User: How does this nanobody sit on the hydrogenase maturation factor HypC from Pseudomonadota?

Target: MCLAVPARVTDLLPDAMARVDVGGIGKTVSVALVEDLAVGDYVILHVGHALARLDPEEAEKTLALIQEMADLGAEEAAAGEPGAS

Starting binder: QVQLVESGGGLVQAGGSLRLSCAASGFTLSTYDAAWYRQAPGKEREWVAAILVLGGETRYADSVKGRFTISRDNAKNTVYLQMNSLKPEDTAVYYCNVDEFTDDYLGPEYWGQGTQVTVSA

Backbone model:
């Protein structure tokens, strides 16, 4: 399944490049397709390129949903029956 | 085991040339974006150049445009930085950086250990 995780701009670089954070992992990407990007903005990535700026509120909701789904998976694993004793 | 090994640094006089290499083992570079960064003593790490998978595009910091060329040789699993017309201000440790893009962009980022370039006046 292809779920677009919002990427947060952490540093702006020359020649329309930027550093971003995706789920705690740093990436160096092209931002040539997105105008007036600033540190702290959220973007959608595709193959090393930012395609669009995201609304901050919508990006935070998406990140919160992703976190909630991860938390539910961890709870289900922890709530599994004790090992065969 | 994944490795990035940088080489080609050294001492060179101003106006000279060097070619840096970043060889990958344990994975295939052809699906990775690659970049060079550098850090001089007492300064912040600075992005220098990138070569992108999509479109084969290359990008350069303003301070190196026209003098440096980034390239890739997929048969040798290696990324290069050709540095011409070197200046004393190019003195730094140069680092190779690569990023694999997965569907969720949570794939690893790799860095080399760095190679020293020193340009004397």
């Amino acid at each position: 399944m292809c779920l677009a995780v919002p990427a947060r701009v952490t540093d702006l670089l020359p020649d329309a490049m930027a550093r971003v954070d995706v789920g705690g992992i740093g990436k160096t990407v092209s931002v040539a397709l997105v105008e007036d990007l600033a540190v702290g903005d959220y973007v959608i990535l595709h193959v090393g390129h930012a395609l669009a700026r995201l609304d901050p509120e919508e990006a935070e909701k998406t990140l919160a949903l992703i976190q909630e789904m991860a938390d539910l998976g961890a709870e289900e694993a922890a709530a599994g029956e004790p090992g065969a004793s | 085991q994944v490795q990035l090994v940088e080489s080609g640094g050294g001492l060179v006089q101003a106006g000279g040339s060097l070619r840096l290499s970043c060889a990958a083992s344990g994975f295939t570079l052809s699906t990775y974006d690659a970049a060079w960064y550098r850090q001089a003593p007492g300064k912040e790490r600075e992005w220098v150049a990138a070569i992108l998978v999509l479109g084969g595009e290359t990008r350069y910091a303003d301070s190196v445009k026209g003098r440096f060329t980034i390239s890739r040789d997929n048969a040798k699993n290696t990324v290069y930085l050709q540095m011409n017309s070197l200046k004393p201000e190019d003195t730094a440790v140069y680092y190779c950086n690569v990023d694999e893009f997965t569907d969720d962009y949570l794939g690893p980022e790799y860095w080399g250990q760095g190679t020293q370039v020193t340009v004397s006046a």

Advisor: The structures and binding changes here all come from a model's predictions of each variant's interface, not from measurement. Numbering is sequential along each chain.

The binder's W47 rests on target L13, P14 and M17, while its R59, Y60 and K65 gather around target D15. Binder Y37 hydrogen-bonds to target T28, and binder L54 lies against target V47 and H49. CDR3 runs along target G26 to T28, and its E109 forms a salt bridge with target R19.

User: Would L to Q at position 52 help or hurt the interaction?

Advisor: It is predicted to hurt. In CDR2, L52 only grazes target M17, S30 and H49, yet with glutamine the binder has no reliable placement. The spot may prefer a nonpolar side chain.

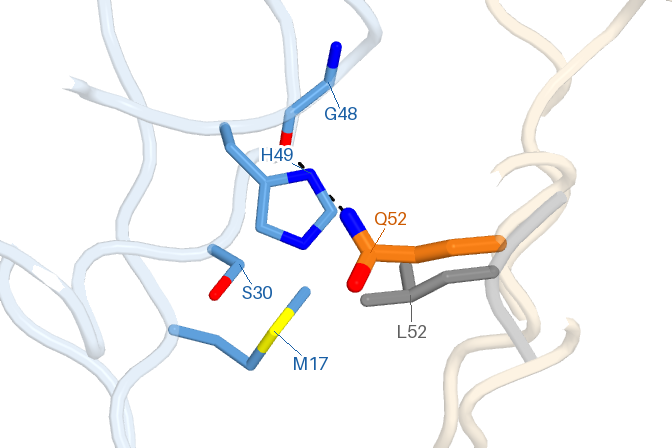
L to Q at position 52, with the old side chain gray, the new one orange, and target M17, S30, G48 and H49 blue. Only one of the repeated predictions is pictured each time, with dashes for its possible hydrogen bonds; only those that persist from model to model count as bonds in the text.

User: Could R to H at position 59 give the binder a tighter hold?

Advisor: Yes, a tighter predicted hold, so this variant becomes the baseline. The CDR2 arginine hydrogen-bonds to target S30 and the D15 backbone. Histidine bonds to D15 itself and stays against target D15 and M17, so its compact polar ring may fit better. Elsewhere, binder E57 gains a hydrogen bond to target H49, and binder Y105 trades target L45 and H46 for V5.

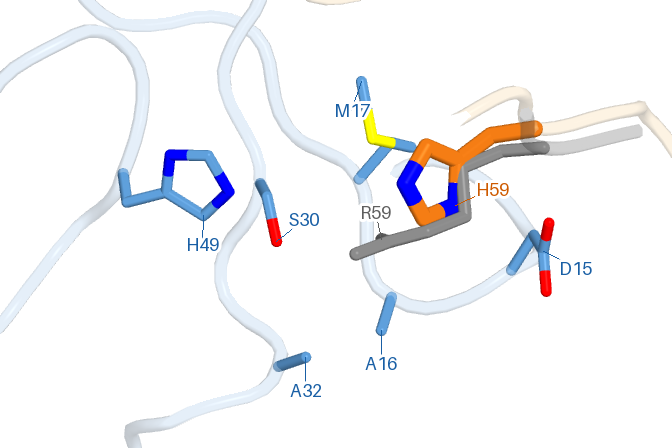
R to H at position 59, with target residues including D15, M17, S30 and H49.

User: Assess whether E to L at position 109 is likely to gain or lose affinity.

Advisor: It is expected to lose a great deal. Binder E109 pairs with target R19 and rests on target G26. Leucine cannot form that salt bridge, which probably explains why no dependable binding arrangement emerges.

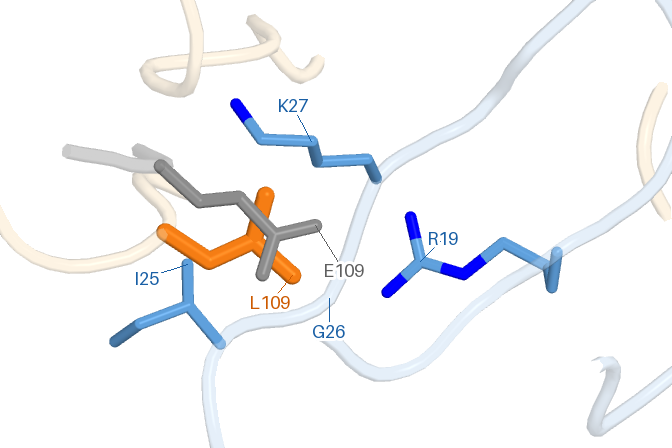
E to L at position 109, overlaid on the baseline pose, with target R19, I25, G26 and K27.

User: What does H to L at position 59 do to affinity?

Advisor: It lowers predicted affinity sharply, and the binder's position becomes uncertain. Leucine might suit the nonpolar target M17, but it cannot replace histidine's hydrogen bond to target D15.

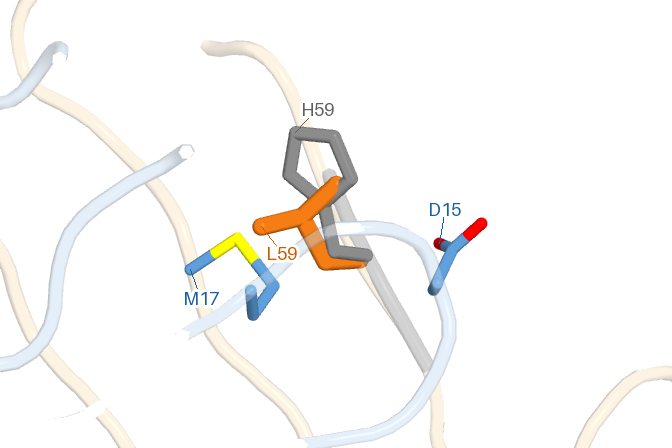
H to L at position 59, overlaid on the baseline pose, with target D15 and M17.

User: Is binding preserved, improved or reduced following G to S at position 107?

Advisor: Predicted binding is reduced. In the baseline, this CDR3 glycine only brushes target I25 and K27. Serine's backbone hydrogen-bonds to K27 and binder L106 gains contact with I25, but binder E100 loses its backbone bond to K27. The loop may benefit from glycine's flexibility.

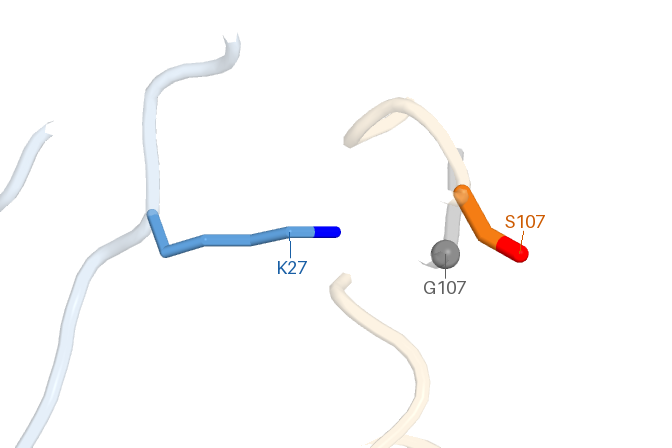
G to S at position 107, with target K27.

User: Would H to I at position 59 help or hurt?

Advisor: It is predicted to hurt badly. Histidine's fit against target D15 and M17 gives way to an uncertain placement. As with leucine, nonpolar bulk seems a poor substitute for a hydrogen-bond donor beside the acidic D15.

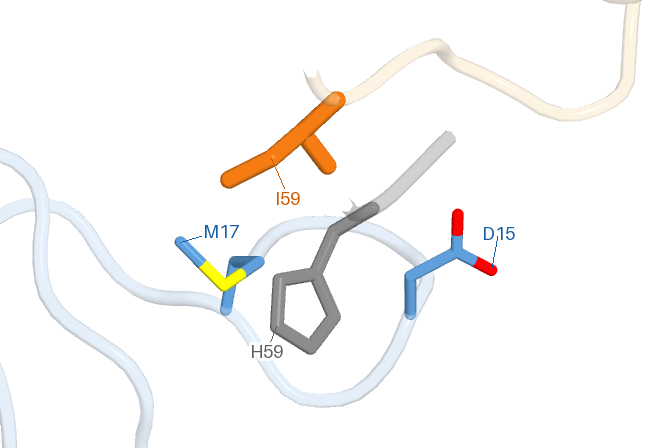
H to I at position 59, with target D15 and M17.

User: Could F to P at position 101 tighten the hold?

Advisor: Yes, the modelled hold is tighter, and the edit joins the baseline. Both CDR3 residues lie against target V47. With proline, binder Y37 gains contact with target R19, and the backbone of binder G107 bonds to target K27. Proline's restricted backbone may steady a useful loop shape.

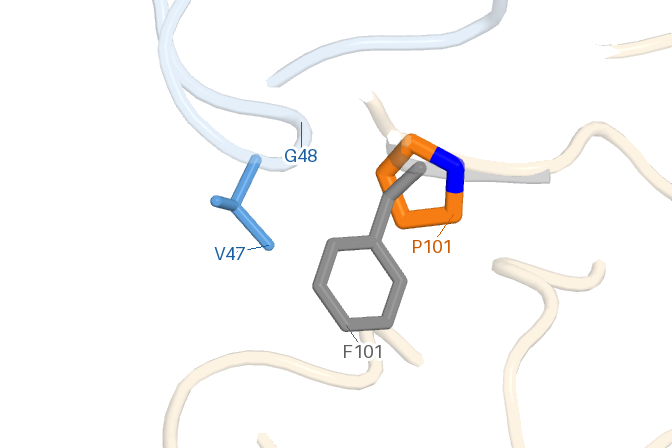
F to P at position 101, with target V47 and G48.

User: Is Y to S at position 105 likely to gain or lose affinity?

Advisor: It is expected to gain, and the edit is carried forward. In the baseline, this CDR3 tyrosine no longer has a consistent target contact. Serine settles against target L45, and binder D99 gains a salt bridge with target K27. The smaller side chain may let the loop seat more closely.

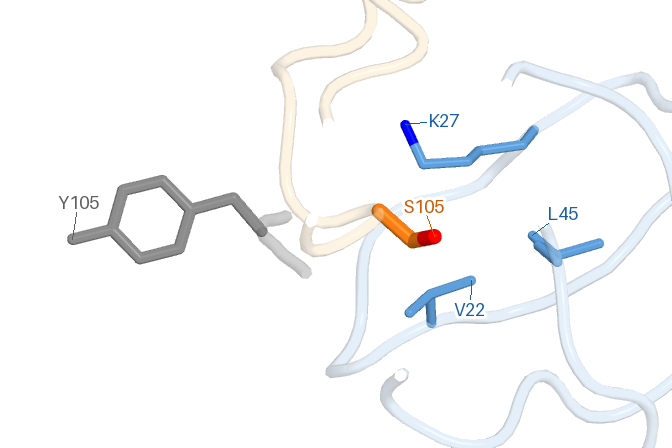
Y to S at position 105, with the old binder overlaid on the new pose beside target V22, K27 and L45.

User: What does D to Q at position 33 do to affinity?

Advisor: It lowers computed affinity greatly. In CDR1, D33 only skims target T28 and G48. Glutamine hydrogen-bonds to the T28 backbone, but binder E57 loses its bond to target H49. That exchange alone does not explain so large a drop.

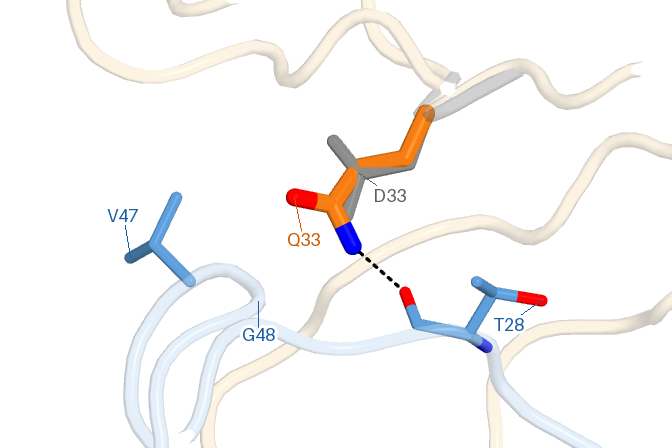
D to Q at position 33, with target T28, V47 and G48.

User: Is binding preserved, improved or reduced after A to E at position 35?

Advisor: Modelled binding is reduced. The CDR1 alanine hardly reaches target T28, whereas glutamate presses against it. Binder N97 gains a hydrogen bond to target R19, but binder D99 loses its salt bridge with target K27. The added size or charge may disturb this polar network.

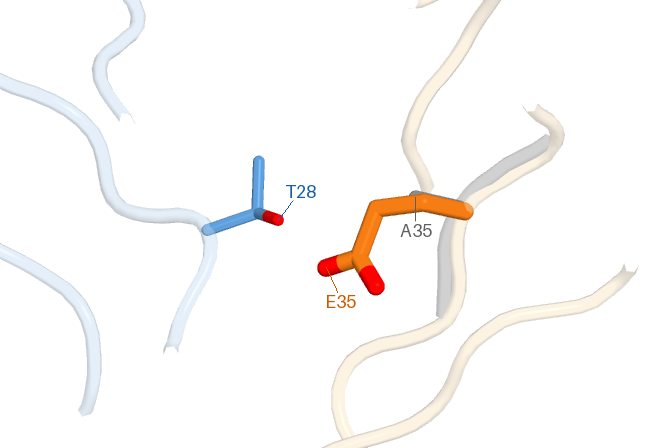
A to E at position 35, with target T28.

User: Would N to D at position 97 help or hurt?

Advisor: It is predicted to hurt severely. Binder N97 hydrogen-bonds to target T28. Aspartate instead forms a salt bridge with target R19, and binder D103 gains a bond to target H46. Those gains may not repay losing the amide's bond and pulling a charged group away from water.

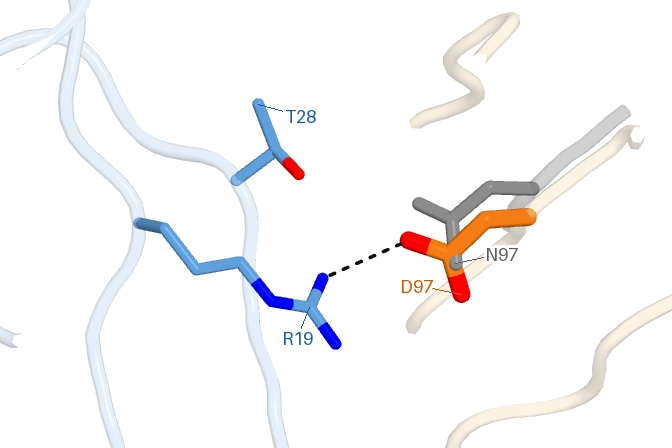
N to D at position 97, with target R19 and T28.

User: Could P to Y at position 101 give a tighter hold?

Advisor: No, the predicted hold is looser. Both residues touch target V47, so the contacts do not explain it. Tyrosine resembles the original phenylalanine, suggesting that a large aromatic ring suits this position less well.

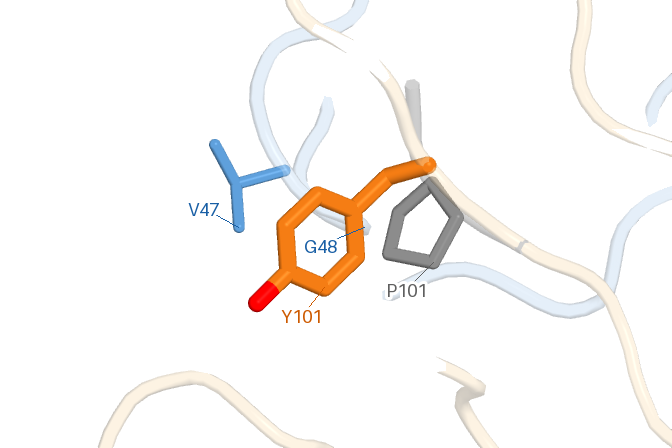
P to Y at position 101, with target V47 and G48.

User: Assess whether T to H at position 58 is likely to gain or lose affinity.

Advisor: Likely neither: predicted affinity holds, and the baseline keeps threonine. Either CDR2 residue makes only glancing contact with target D15. Binder A35 gains contact with target T28, to no evident benefit.

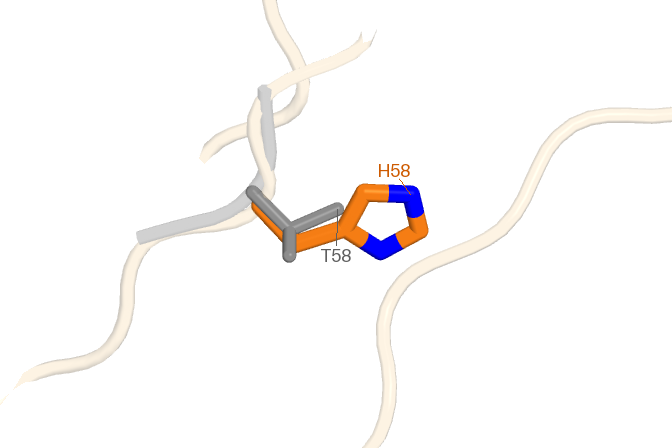
T to H at position 58, with no target residue close enough to be drawn.

User: What does L to G at position 52 do to affinity?

Advisor: It lowers predicted affinity steeply. In the current baseline, L52 rests against target M17, while the glycine variant has no reliable placement. Together with the glutamine variant, this suggests that nonpolar bulk here supports the interface.

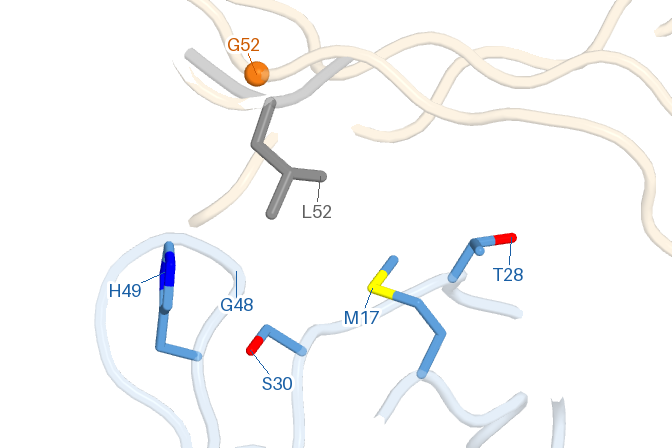
L to G at position 52, overlaid on the baseline pose, with target M17, T28, S30, G48 and H49.

User: Is binding preserved, improved or reduced following E to T at position 109?

Advisor: Computed binding is greatly reduced. Glutamate pairs with target R19 and bonds to the target G26 backbone, whereas threonine just leans on target I25. Binder Y37 gains a hydrogen bond to R19, but binder D99 loses its salt bridge with target K27 and its bond to target T28, and binder L106 leaves I25. As with leucine, the missing charge seems to deprive CDR3 of an anchor.

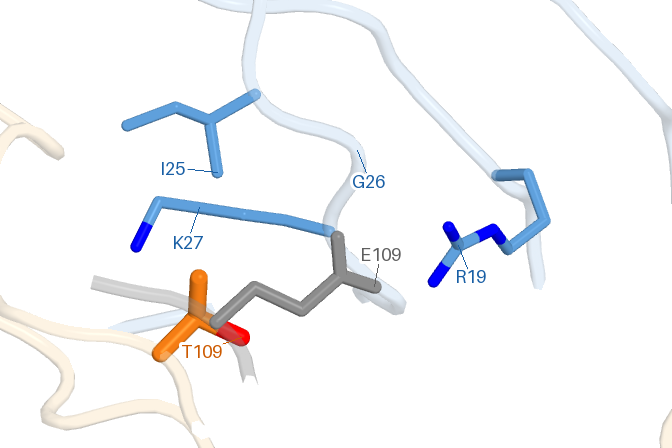
E to T at position 109, with target R19, I25, G26 and K27.

User: Would P to V at position 101 help or hurt?

Advisor: Neither, really, in the prediction, so proline stays. Valine keeps the contact with target V47. Proline's advantage over the aromatics may therefore owe more to compactness than to its unusual backbone.

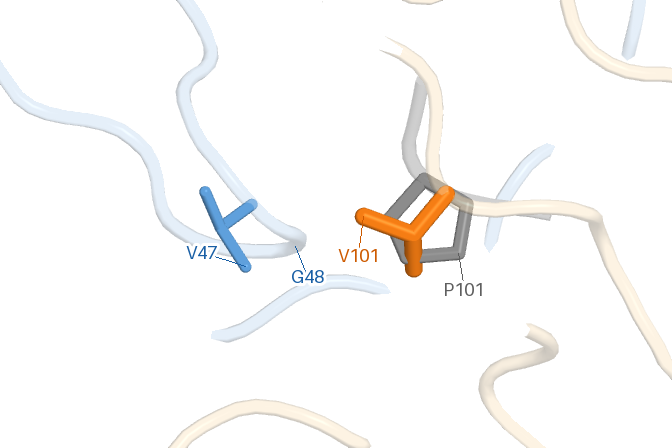
P to V at position 101, with target V47 and G48.

User: Could D to F at position 99 tighten the hold?

Advisor: No, the predicted hold is far looser. Binder D99 forms a salt bridge with target K27 and hydrogen-bonds to the target T28 backbone. Phenylalanine lies against both but can make neither bond, which probably drives the loss. Binder L106 also leaves target I25, though binder D103 gains a bond to target H46.

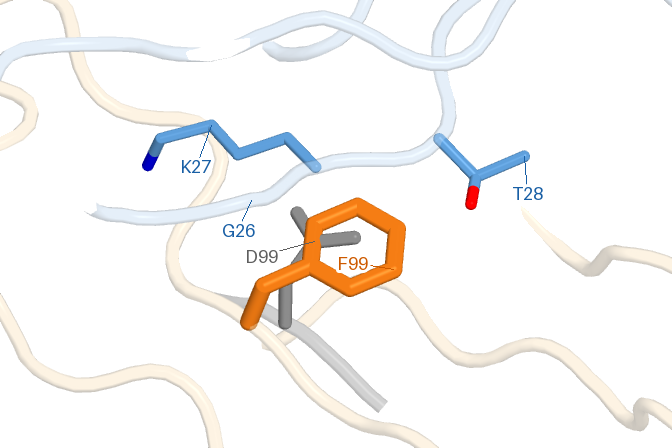
D to F at position 99, with target G26, K27 and T28.

User: Which design is best overall?

Advisor: The best combines R to H at position 59, F to P at position 101 and Y to S at position 105. It is predicted to bind far better than the start, with a confidently modelled interface.

Final binder: QVQLVESGGGLVQAGGSLRLSCAASGFTLSTYDAAWYRQAPGKEREWVAAILVLGGETHYADSVKGRFTISRDNAKNTVYLQMNSLKPEDTAVYYCNVDEPTDDSLGPEYWGQGTQVTVSA

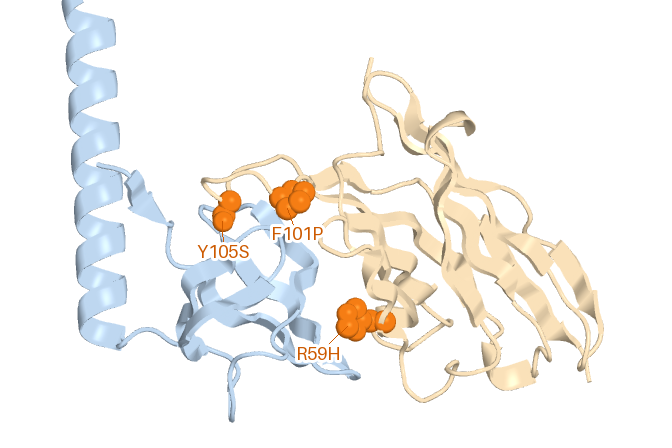
The final complex, with the target pale blue, the binder pale orange, and the edited side chains H59, P101 and S105 as orange spheres.

User: What does this target want from a binder?

Advisor: The predictions favor well-placed polar partners: acidic side chains at binder 99 and 109 for target K27 and R19, a neutral amide at binder 97 for target T28, and histidine at binder 59 for target D15. They also favor leucine at binder 52 against target M17, compact proline or valine at binder 101 against target V47, small serine at binder 105 beside target L45, and glycine at binder 107. Binder Y37, W47, L54, E57, Y60, K65, E100 and L106 also carry the interface, though no variant tests them.

The predictions argue against nonpolar replacements at binder 59, 99 or 109, threonine at 109, a polar or absent side chain at 52, and aromatic rings at 101. Near target T28, they favor leaving binder D33, A35 and N97 alone, since the edits there add contacts yet weaken predicted binding.